# Side-chain chemistry at a nanobody interface with a HicB-like protein

A tyrosine on a β-strand dominated the binding site, with a phenylalanine nearby and acidic residues on either side. The target was a HicB-like antitoxin domain-containing protein from Bacillota, and the binder was a nanobody, numbered sequentially along its chain. Every structure and binding effect described here was predicted by computation, not measured.

Target sequence: MKKYFYPAIFSKEGEVYNVKFIDFDDVFTYGVGFDDAYYMAQDALYAMLPEYKDRLPKPTFNYMDIKVKDGDFITMVELDPVEHEKKMSSKTVNTTVTMPDWLKNLADMKGINFSKLLQESLKNELNLL

Starting nanobody: EVQLVESGGGLVQAGGSLRLFCAASGFTLSDYTVAWLRQAPGKRREWVALILPDGKAYYADSVKDRFTISRDNAKNTVSLQMNSLKPEDTAIYFCARNGRGTPTLWGQGTQVTVSS

Structure prediction before any mutation:
């Protein structure tokens, strides 16, 4: 899966940063301190991906030419959707699968760990390893 | 199916108080950072206050010490207590939620008018 890069305007007020993306209308977020605001910017971008799919706007790569008011700044927000997903949830979840009885019996006789095998197969299919 | 609804707006004299409510349906509001924003006539929408899932609150300088944001998880609401109101507080007030990989959800807003 590819990474995404979009510039955003950061406006500080007290401990809070308000964040707006140059290339997306009405995408607005906020965070407490720069690190949190940057994460929230990544999260906002992540949330918009399913809505846009193949219609993502072209990033404004020449954002250094854009003037902002005193105290504001523009920086590039990098989103790795896979790493963002991992940060949002790291807990293990149960998933129910079905298979023919003969296959399950043979797998049980061999002592196969279904969860491990499934996870390895999914990671390979998703090009994560 | 998921929505935010603001209530509690109205007309109030300068120096008075008003309490706004933001009620969520279709999702658990306490899992999200919730913000109040306002838009005065002819101006851009501006941030007023926010509250984190753990309950810690932050305020814009223009409302600090006058406004209090709080969370009622049992009622699935966030409220904004507005004291010592000034005519410049006149605006449409919106609550919003984002985070956890979800698009920002806005309410339709509630009008607050402060007369001198």
């Amino acid at each position: 899966m590819k990474k995404y890069f979009y510039p955003a305007i950061f406006s500080k007020e007290g401990e809070v940063y308000n964040v707006k993306f140059i290339d997306f209308d009405d995408v607005f977020t906020y965070g407490v301190g720069f690190d949190d605001a940057y994460y929230m910017a990544q999260d906002a971008l992540y949330a918009m991906l399913p809505e846009y799919k193949d219609r993502l706007p072209k990033p404004t790569f020449n954002y250094m030419d854009i003037k902002v008011k005193d105290g504001d700044f523009i920086t590039m927000v990098e989103l790795d959707p896979v790493e963002h997903e991992k940060k949002m949830s790291s807990k293990t979840v149960n998933t129910t699968v079905t298979m023919p009885d003969w296959l399950k019996n043979l797998a049980d006789m061999k002592g196969i760990n279904f969860s491990k095998l499934l996870q390895e197969s999914l990671k390979n299919e998703l090009n994560l390893l | 199916e998921v929505q935010l609804v603001e209530s509690g707006g109205g007309l109030v004299q300068a120096g008075g108080s008003l309490r706004l409510f933001c009620a969520a349906s279709g999702f658990t509001l306490s899992d999200y950072t919730v913000a109040w924003l306002r838009q005065a006539p002819g101006k851009r929408r501006e941030w007023v206050a926010l509250i984190l899932p753990d309950g810690k609150a932050y305020y814009a300088d223009s409302v600090k010490d006058r406004f209090t944001i709080s969370r009622d998880n049992a009622k699935n609401t966030v409220s904004l207590q507005m004291n010592s109101l000034k005519p410049e507080d006149t605006a449409i007030y919106f609550c919003a939620r984002n985070g956890r990989g979800t698009p920002t959800l806005w309410g339709q807003g509630t009008q607050v008018t402060v007369s001198s």

Initially, binder Thr33, Ala35, Leu50 and Asn98 surrounded target Tyr30, while framework Leu37 lay against target Phe28. The binder's CDR3 loop reached target Asp43 and Ala47 on a helix. Each step edited the best design so far, called the baseline.

## 1. Position 52

Bearing p.Leu52Gln, the binder was predicted to bind with essentially unchanged strength. In CDR2, leucine had only grazed target Val32, whereas the longer, polar glutamine rested against it. The closer contact brought no evident benefit, and the baseline stood.

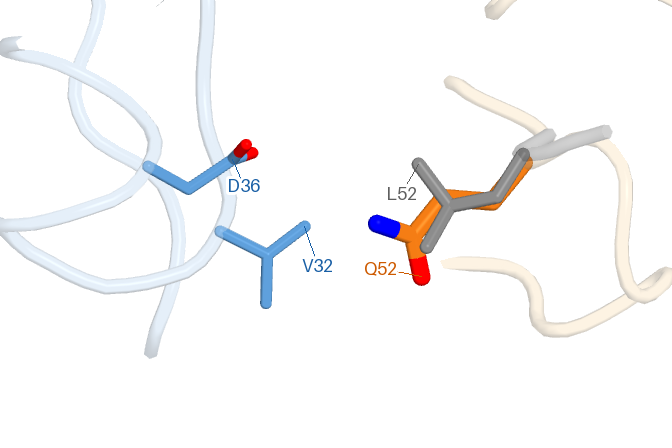
The p.Leu52Gln edit, with the old side chain gray, the new one orange, and target Val32 and Asp36 blue. The close-ups each come from a single predicted structure, whose polar contacts are dashed; a bond that most other predictions lack is treated as absent in the text.

## 2. Positions 99 and 100

Relative to the baseline, p.Gly99Leu with p.Arg100Gly made the predicted interaction far weaker. Binder Gly99 had skimmed target Met40 and Asp43, and the backbone of binder Arg100 had hydrogen-bonded to that aspartate. The variant could not be placed reliably and was discarded, with neither edit individually implicated.

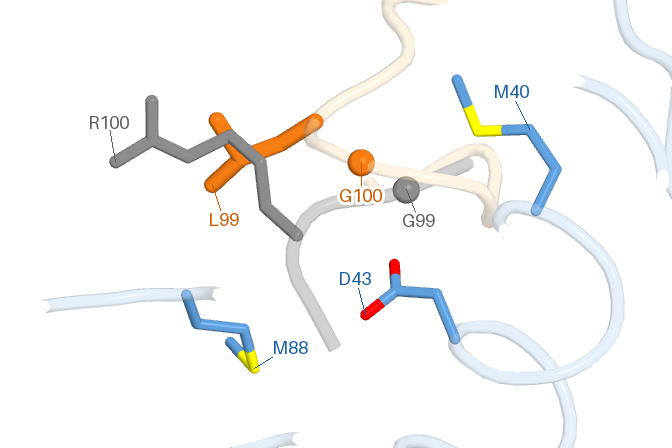
The p.Gly99Leu and p.Arg100Gly edits beside target Met40, Asp43 and Met88.

## 3. Position 100

The p.Arg100Asn edit left modelled binding about the same and was not retained. Asparagine preserved the hydrogen bond to target Asp43. Because that bond came from the binder's backbone, arginine's charge appeared dispensable in this pose.

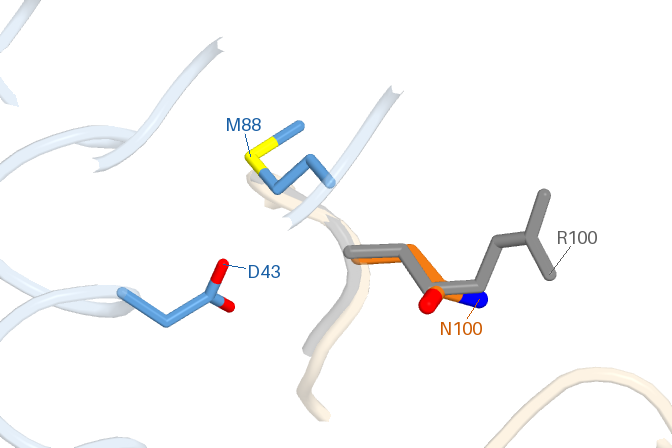
The p.Arg100Asn edit with target Asp43 and Met88.

## 4. Positions 97 and 99

The variant carrying p.Arg97Thr and p.Gly99Ser was predicted to engage the target far less strongly than the baseline did. Binder Arg97 had only brushed target Tyr30, and Gly99 was similarly marginal at the target helix. Such light contacts did not explain why no dependable pose emerged. Both edits were dropped.

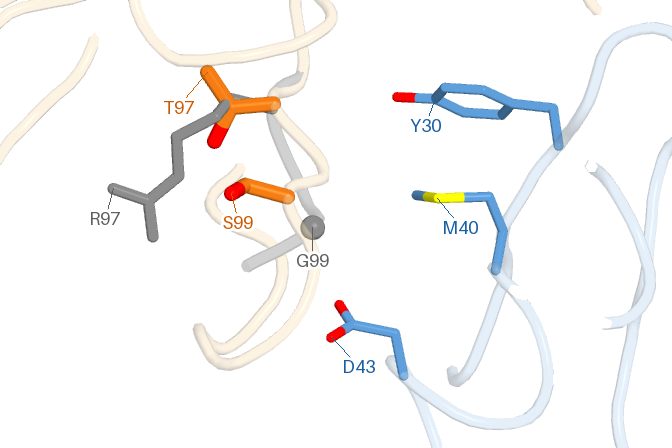
The p.Arg97Thr and p.Gly99Ser variant laid onto the earlier pose, with target Tyr30, Met40 and Asp43.

## 5. Positions 50 and 98

Bearing p.Leu50Tyr and p.Asn98Lys, the binder was predicted to bind less strongly. In a shifted pose, CDR2 position 50 exchanged target Val16 for Phe28 while keeping Tyr30. Lysine formed a salt bridge with target Asp43 but gave up asparagine's hydrogen bonds to target Thr29 and the Phe28 backbone. The gains apparently failed to cover the losses, and the baseline stood.

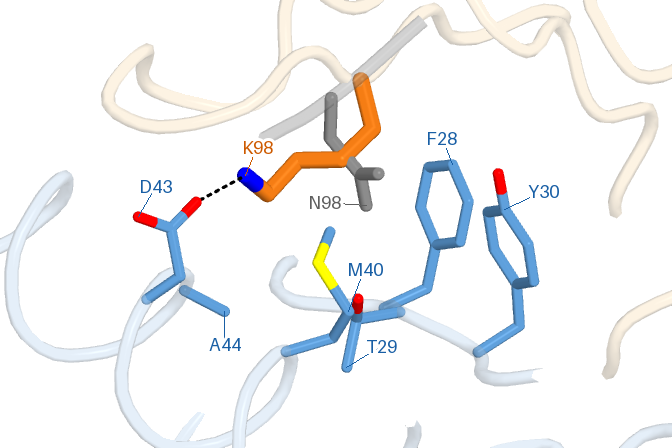
The p.Asn98Lys edit among target Phe28, Thr29, Tyr30, Asp43 and Ala44.

## 6. Positions 99 and 103

Relative to the baseline, p.Gly99Ala with p.Pro103Ala weakened the computed interaction. Binder Ala99 remained peripheral, and Ala103 largely lost proline's contact with target Ala47. Binder Arg100 gained a salt bridge to target Asp36, but CDR3 hydrogen bonds to target Asp43 and Phe28 disappeared, suggesting a disturbed loop. Neither edit was kept.

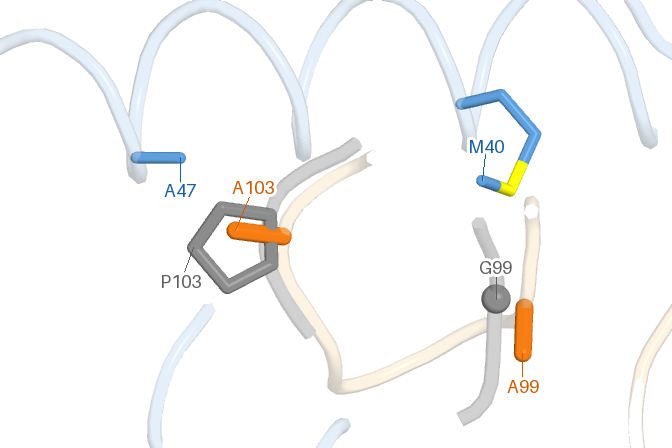
The p.Gly99Ala and p.Pro103Ala edits near target Met40 and Ala47, with the old binder laid onto the new pose.

## 7. Position 101

The p.Gly101Leu edit worsened predicted binding and was rejected. Glycine's backbone had hydrogen-bonded to target Asp43, whereas leucine found no lasting partner. Binder Arg100 and Thr104 also lost hydrogen bonds, so the loop may have needed glycine's small size or conformational freedom here.

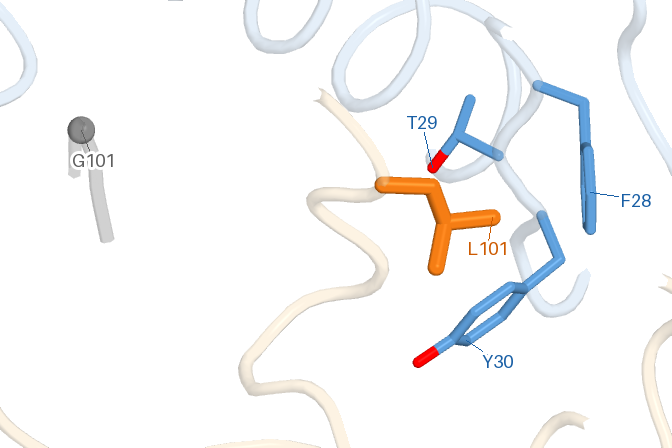
The p.Gly101Leu edit with target Phe28, Thr29 and Tyr30, the old binder laid onto the new pose.

## 8. Position 33

The p.Thr33Met variant was expected to engage the target about as strongly as the baseline did. Both CDR1 side chains leaned on target Tyr30, suggesting that extra hydrophobic length added little. Threonine stayed.

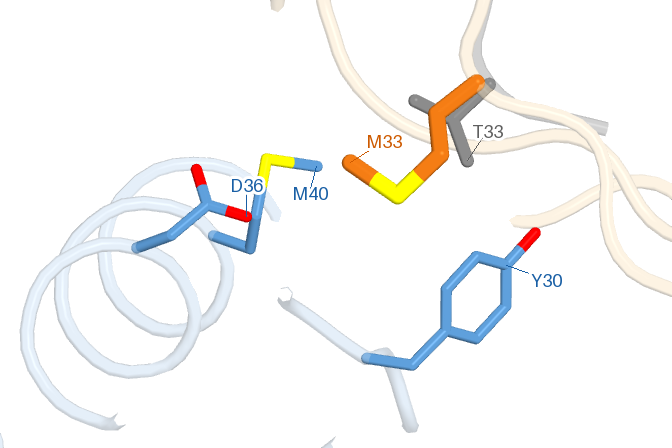
The p.Thr33Met edit beside target Tyr30, Asp36 and Met40.

## 9. Positions 98 and 102

Bearing p.Asn98Val and p.Thr102Val, the binder was predicted to bind far less strongly. No reliable pose was found, and the pair was dropped. Valine's side chain could not reproduce asparagine's hydrogen bonds to the target, while binder Thr102 had merely grazed target Asp43 and Ala47, but the two effects were not separated.

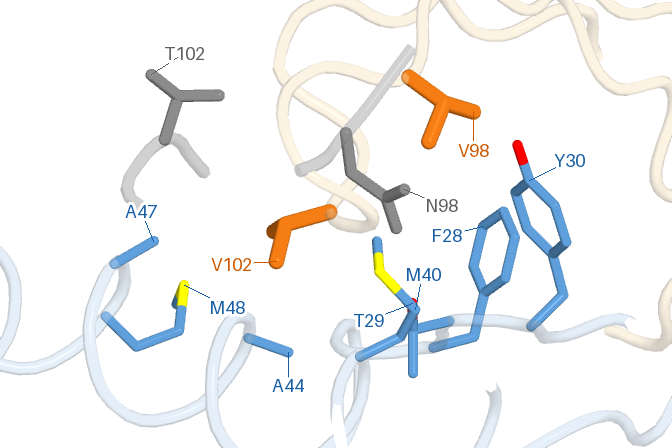
The p.Asn98Val and p.Thr102Val edits with target Phe28, Thr29, Tyr30 and Ala47.

## 10. Position 98

Relative to the baseline, p.Asn98Tyr made the predicted interaction far weaker and was rejected. Asparagine had fitted against target Phe28, Thr29 and Tyr30. An aromatic ring may have been too bulky there, although the variant's pose was too uncertain to show this.

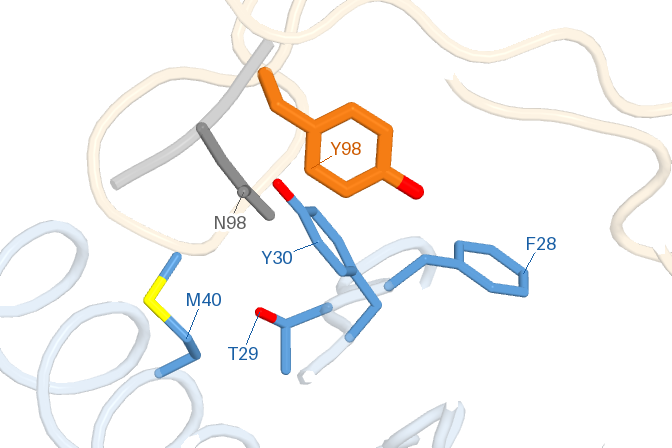
The p.Asn98Tyr edit beside target Phe28, Thr29, Tyr30 and Met40.

## 11. Position 103

The p.Pro103Lys edit improved modelled binding and entered the baseline. Proline had rested on target Ala47; lysine reached further, lying against target Met48 and Glu51 and forming a salt bridge with the latter. Its length and complementary charge plausibly outweighed the lost hydrogen bond between binder Asn98 and target Thr29.

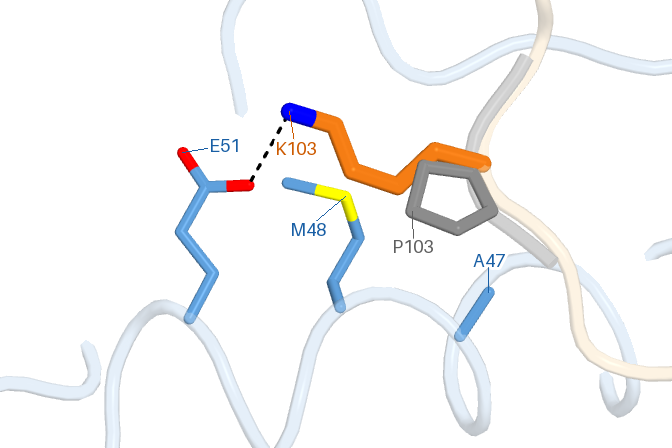
The p.Pro103Lys edit with target Ala47, Met48 and Glu51.

## 12. Positions 100 and 102

The variant carrying p.Arg100Pro and p.Thr102Val was predicted to engage the target far less strongly than the baseline did. Proline lacks an amide hydrogen, which could explain the lost backbone bond to target Asp43. Valine, like threonine, made only glancing contact, and binder Asn98 traded its hydrogen bond to target Phe28 for one to Thr29. The pair was discarded.

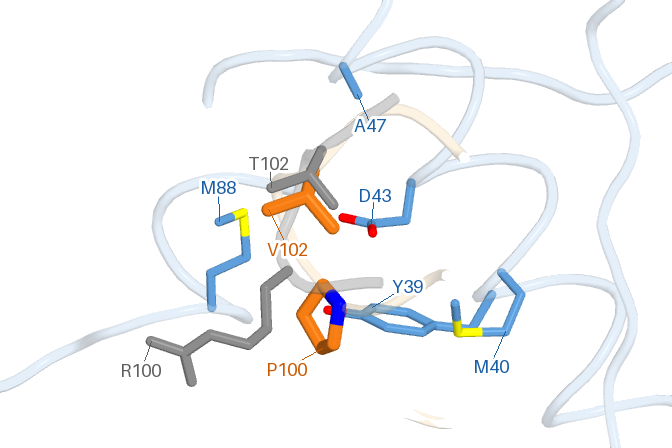
The p.Arg100Pro and p.Thr102Val edits near target Tyr39, Met40, Asp43, Ala47 and Met88.

## 13. Positions 98 and 102

Bearing p.Asn98Pro and p.Thr102Val, the binder was predicted to bind more strongly, and it became the baseline. Proline gave up asparagine's hydrogen bonds but nestled against target Phe28, Thr29 and Tyr30. As the pose shifted, binder Ala35 moved from target Tyr30 to Phe28, binder Thr33 hydrogen-bonded to target Tyr30, and the backbone of binder Arg45 bonded to target Lys20. Valine remained peripheral, so proline's compact ring offered a plausible explanation, though it was never tested alone.

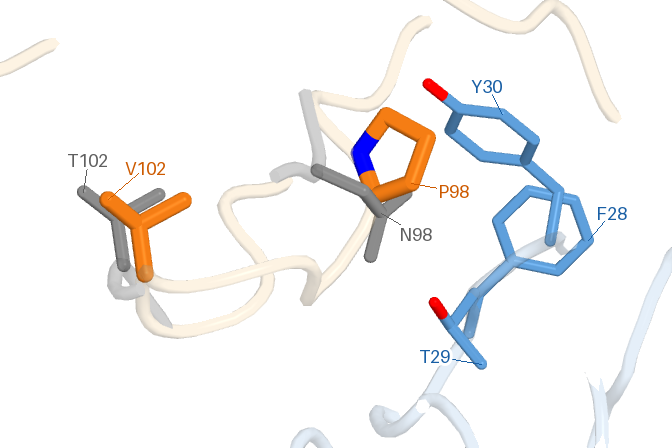
The p.Asn98Pro and p.Thr102Val edits with target Phe28, Thr29 and Tyr30, the old binder laid onto the new pose.

## 14. Positions 33 and 99

Relative to the baseline, p.Thr33Ala with p.Gly99His strengthened the computed interaction, and both were carried forward. Alanine kept contact with target Tyr30 without threonine's hydrogen bond. Histidine preserved the backbone bonds that glycine by then made to target Phe28 and Thr29. It also settled against the target helix, hydrogen-bonding to Asp43 and the Ala44 backbone, while binder Gly101 lost its bond to that aspartate. Bridging strand and helix may have helped, but neither edit was isolated.

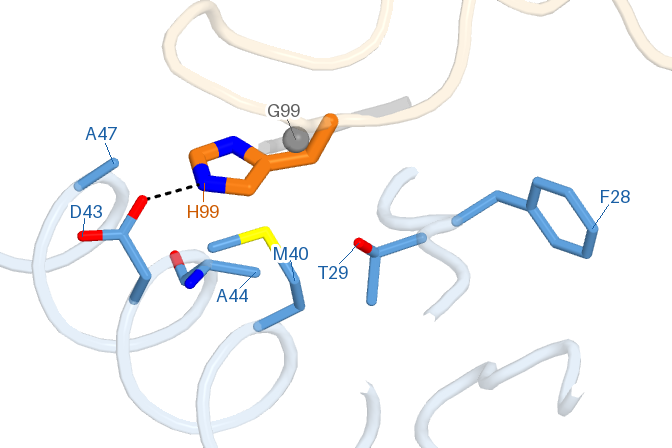
The p.Gly99His edit among target Phe28, Thr29, Asp43 and Ala44.

## 15. Position 98

The p.Pro98Met edit made predicted binding far worse and was rejected. Methionine still met target Phe28 and Tyr30 but not Thr29, and binder His99 lost its backbone pairing with target Phe28. Proline's rigidity may have held that neighbour in register. A new salt bridge from binder Arg44 to target Asp25 apparently could not compensate.

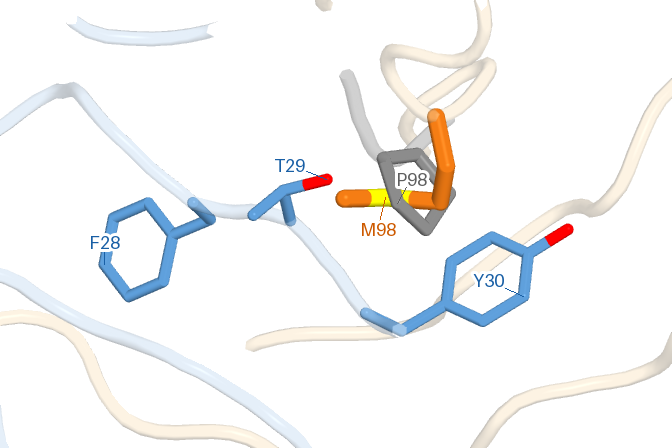
The p.Pro98Met edit beside target Phe28, Thr29 and Tyr30.

## 16. Positions 35 and 59

The variant carrying p.Ala35Val and p.Tyr59Trp was expected to engage the target about as strongly as the baseline did. Valine in CDR1 met target Phe28 as alanine had, and either aromatic residue in CDR2 scarcely reached target Glu13. The added bulk found no new partners, binder Pro98 lost contact with target Thr29, and the baseline stood.

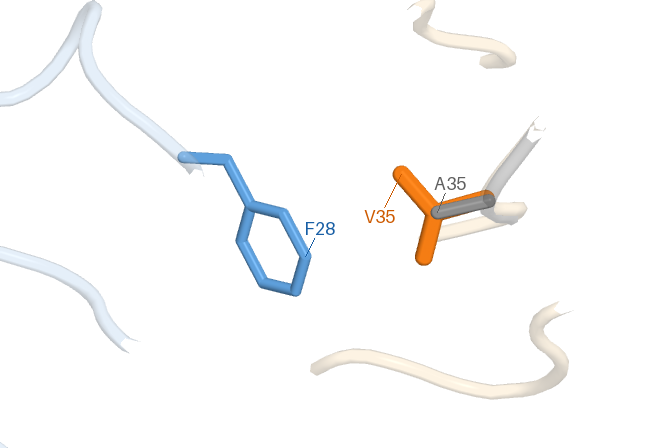
The p.Ala35Val edit with target Phe28.

## 17. Positions 98 and 99

Bearing p.Pro98Phe and p.His99Ala, the binder was predicted to bind far less strongly. Phenylalanine touched the same target residues as proline, but alanine lost histidine's hydrogen bonds to strand and helix. Their loss could reflect the shorter side chain, an altered loop shape, or both. Neither edit was kept.

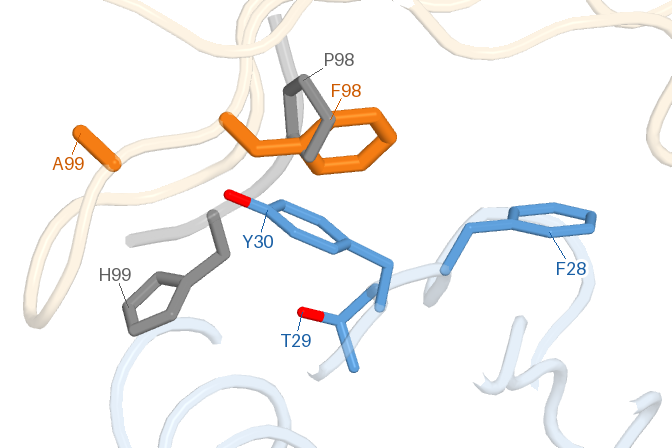
The p.Pro98Phe and p.His99Ala edits with target Phe28, Thr29 and Tyr30, the old binder laid onto the new pose.

## What the predictions favored

The best design emerged from step 14 and combined p.Thr33Ala, p.Asn98Pro, p.Gly99His, p.Thr102Val and p.Pro103Lys. It was predicted to bind far better than the starting nanobody, through a confidently modelled interface.

Final nanobody: EVQLVESGGGLVQAGGSLRLFCAASGFTLSDYAVAWLRQAPGKRREWVALILPDGKAYYADSVKDRFTISRDNAKNTVSLQMNSLKPEDTAIYFCARPHRGVKTLWGQGTQVTVSS

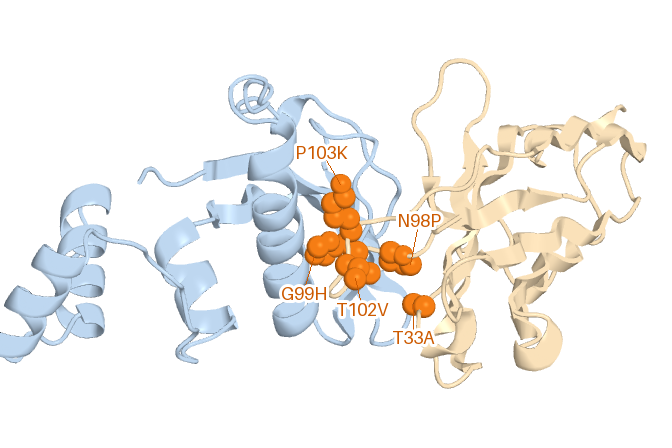
The final complex, with the target pale blue, the binder pale orange and side chains that differ from the start as orange spheres.

The predictions favored nonpolar cover for the target's aromatic pair: binder Ala35, Leu37, Trp47 and Trp106 against target Phe28, and binder Ala33, Leu50 and Leu52 against target Tyr30. Around this core they favored complementary charge, with binder Lys56, Lys64, Arg100 and Lys103 pairing with target Glu15, Glu13, Asp36 and Glu51, respectively. Of these, only Lys103 had its benefit isolated.

Within CDR3, the favored arrangement was a compact, rigid proline at 98 followed by histidine, whose backbone bonded to target Phe28 and Thr29 while its polar ring reached the helix. The predictions argued against long or aromatic side chains at binder position 98 and leucine at 101, and, from paired edits only, against valine at 98, leucine, serine or alanine at 99, and glycine or proline at 100. Larger side chains at 33, 35 and 59 brought no predicted gain, suggesting that a well-seated CDR3 backbone mattered more than added bulk.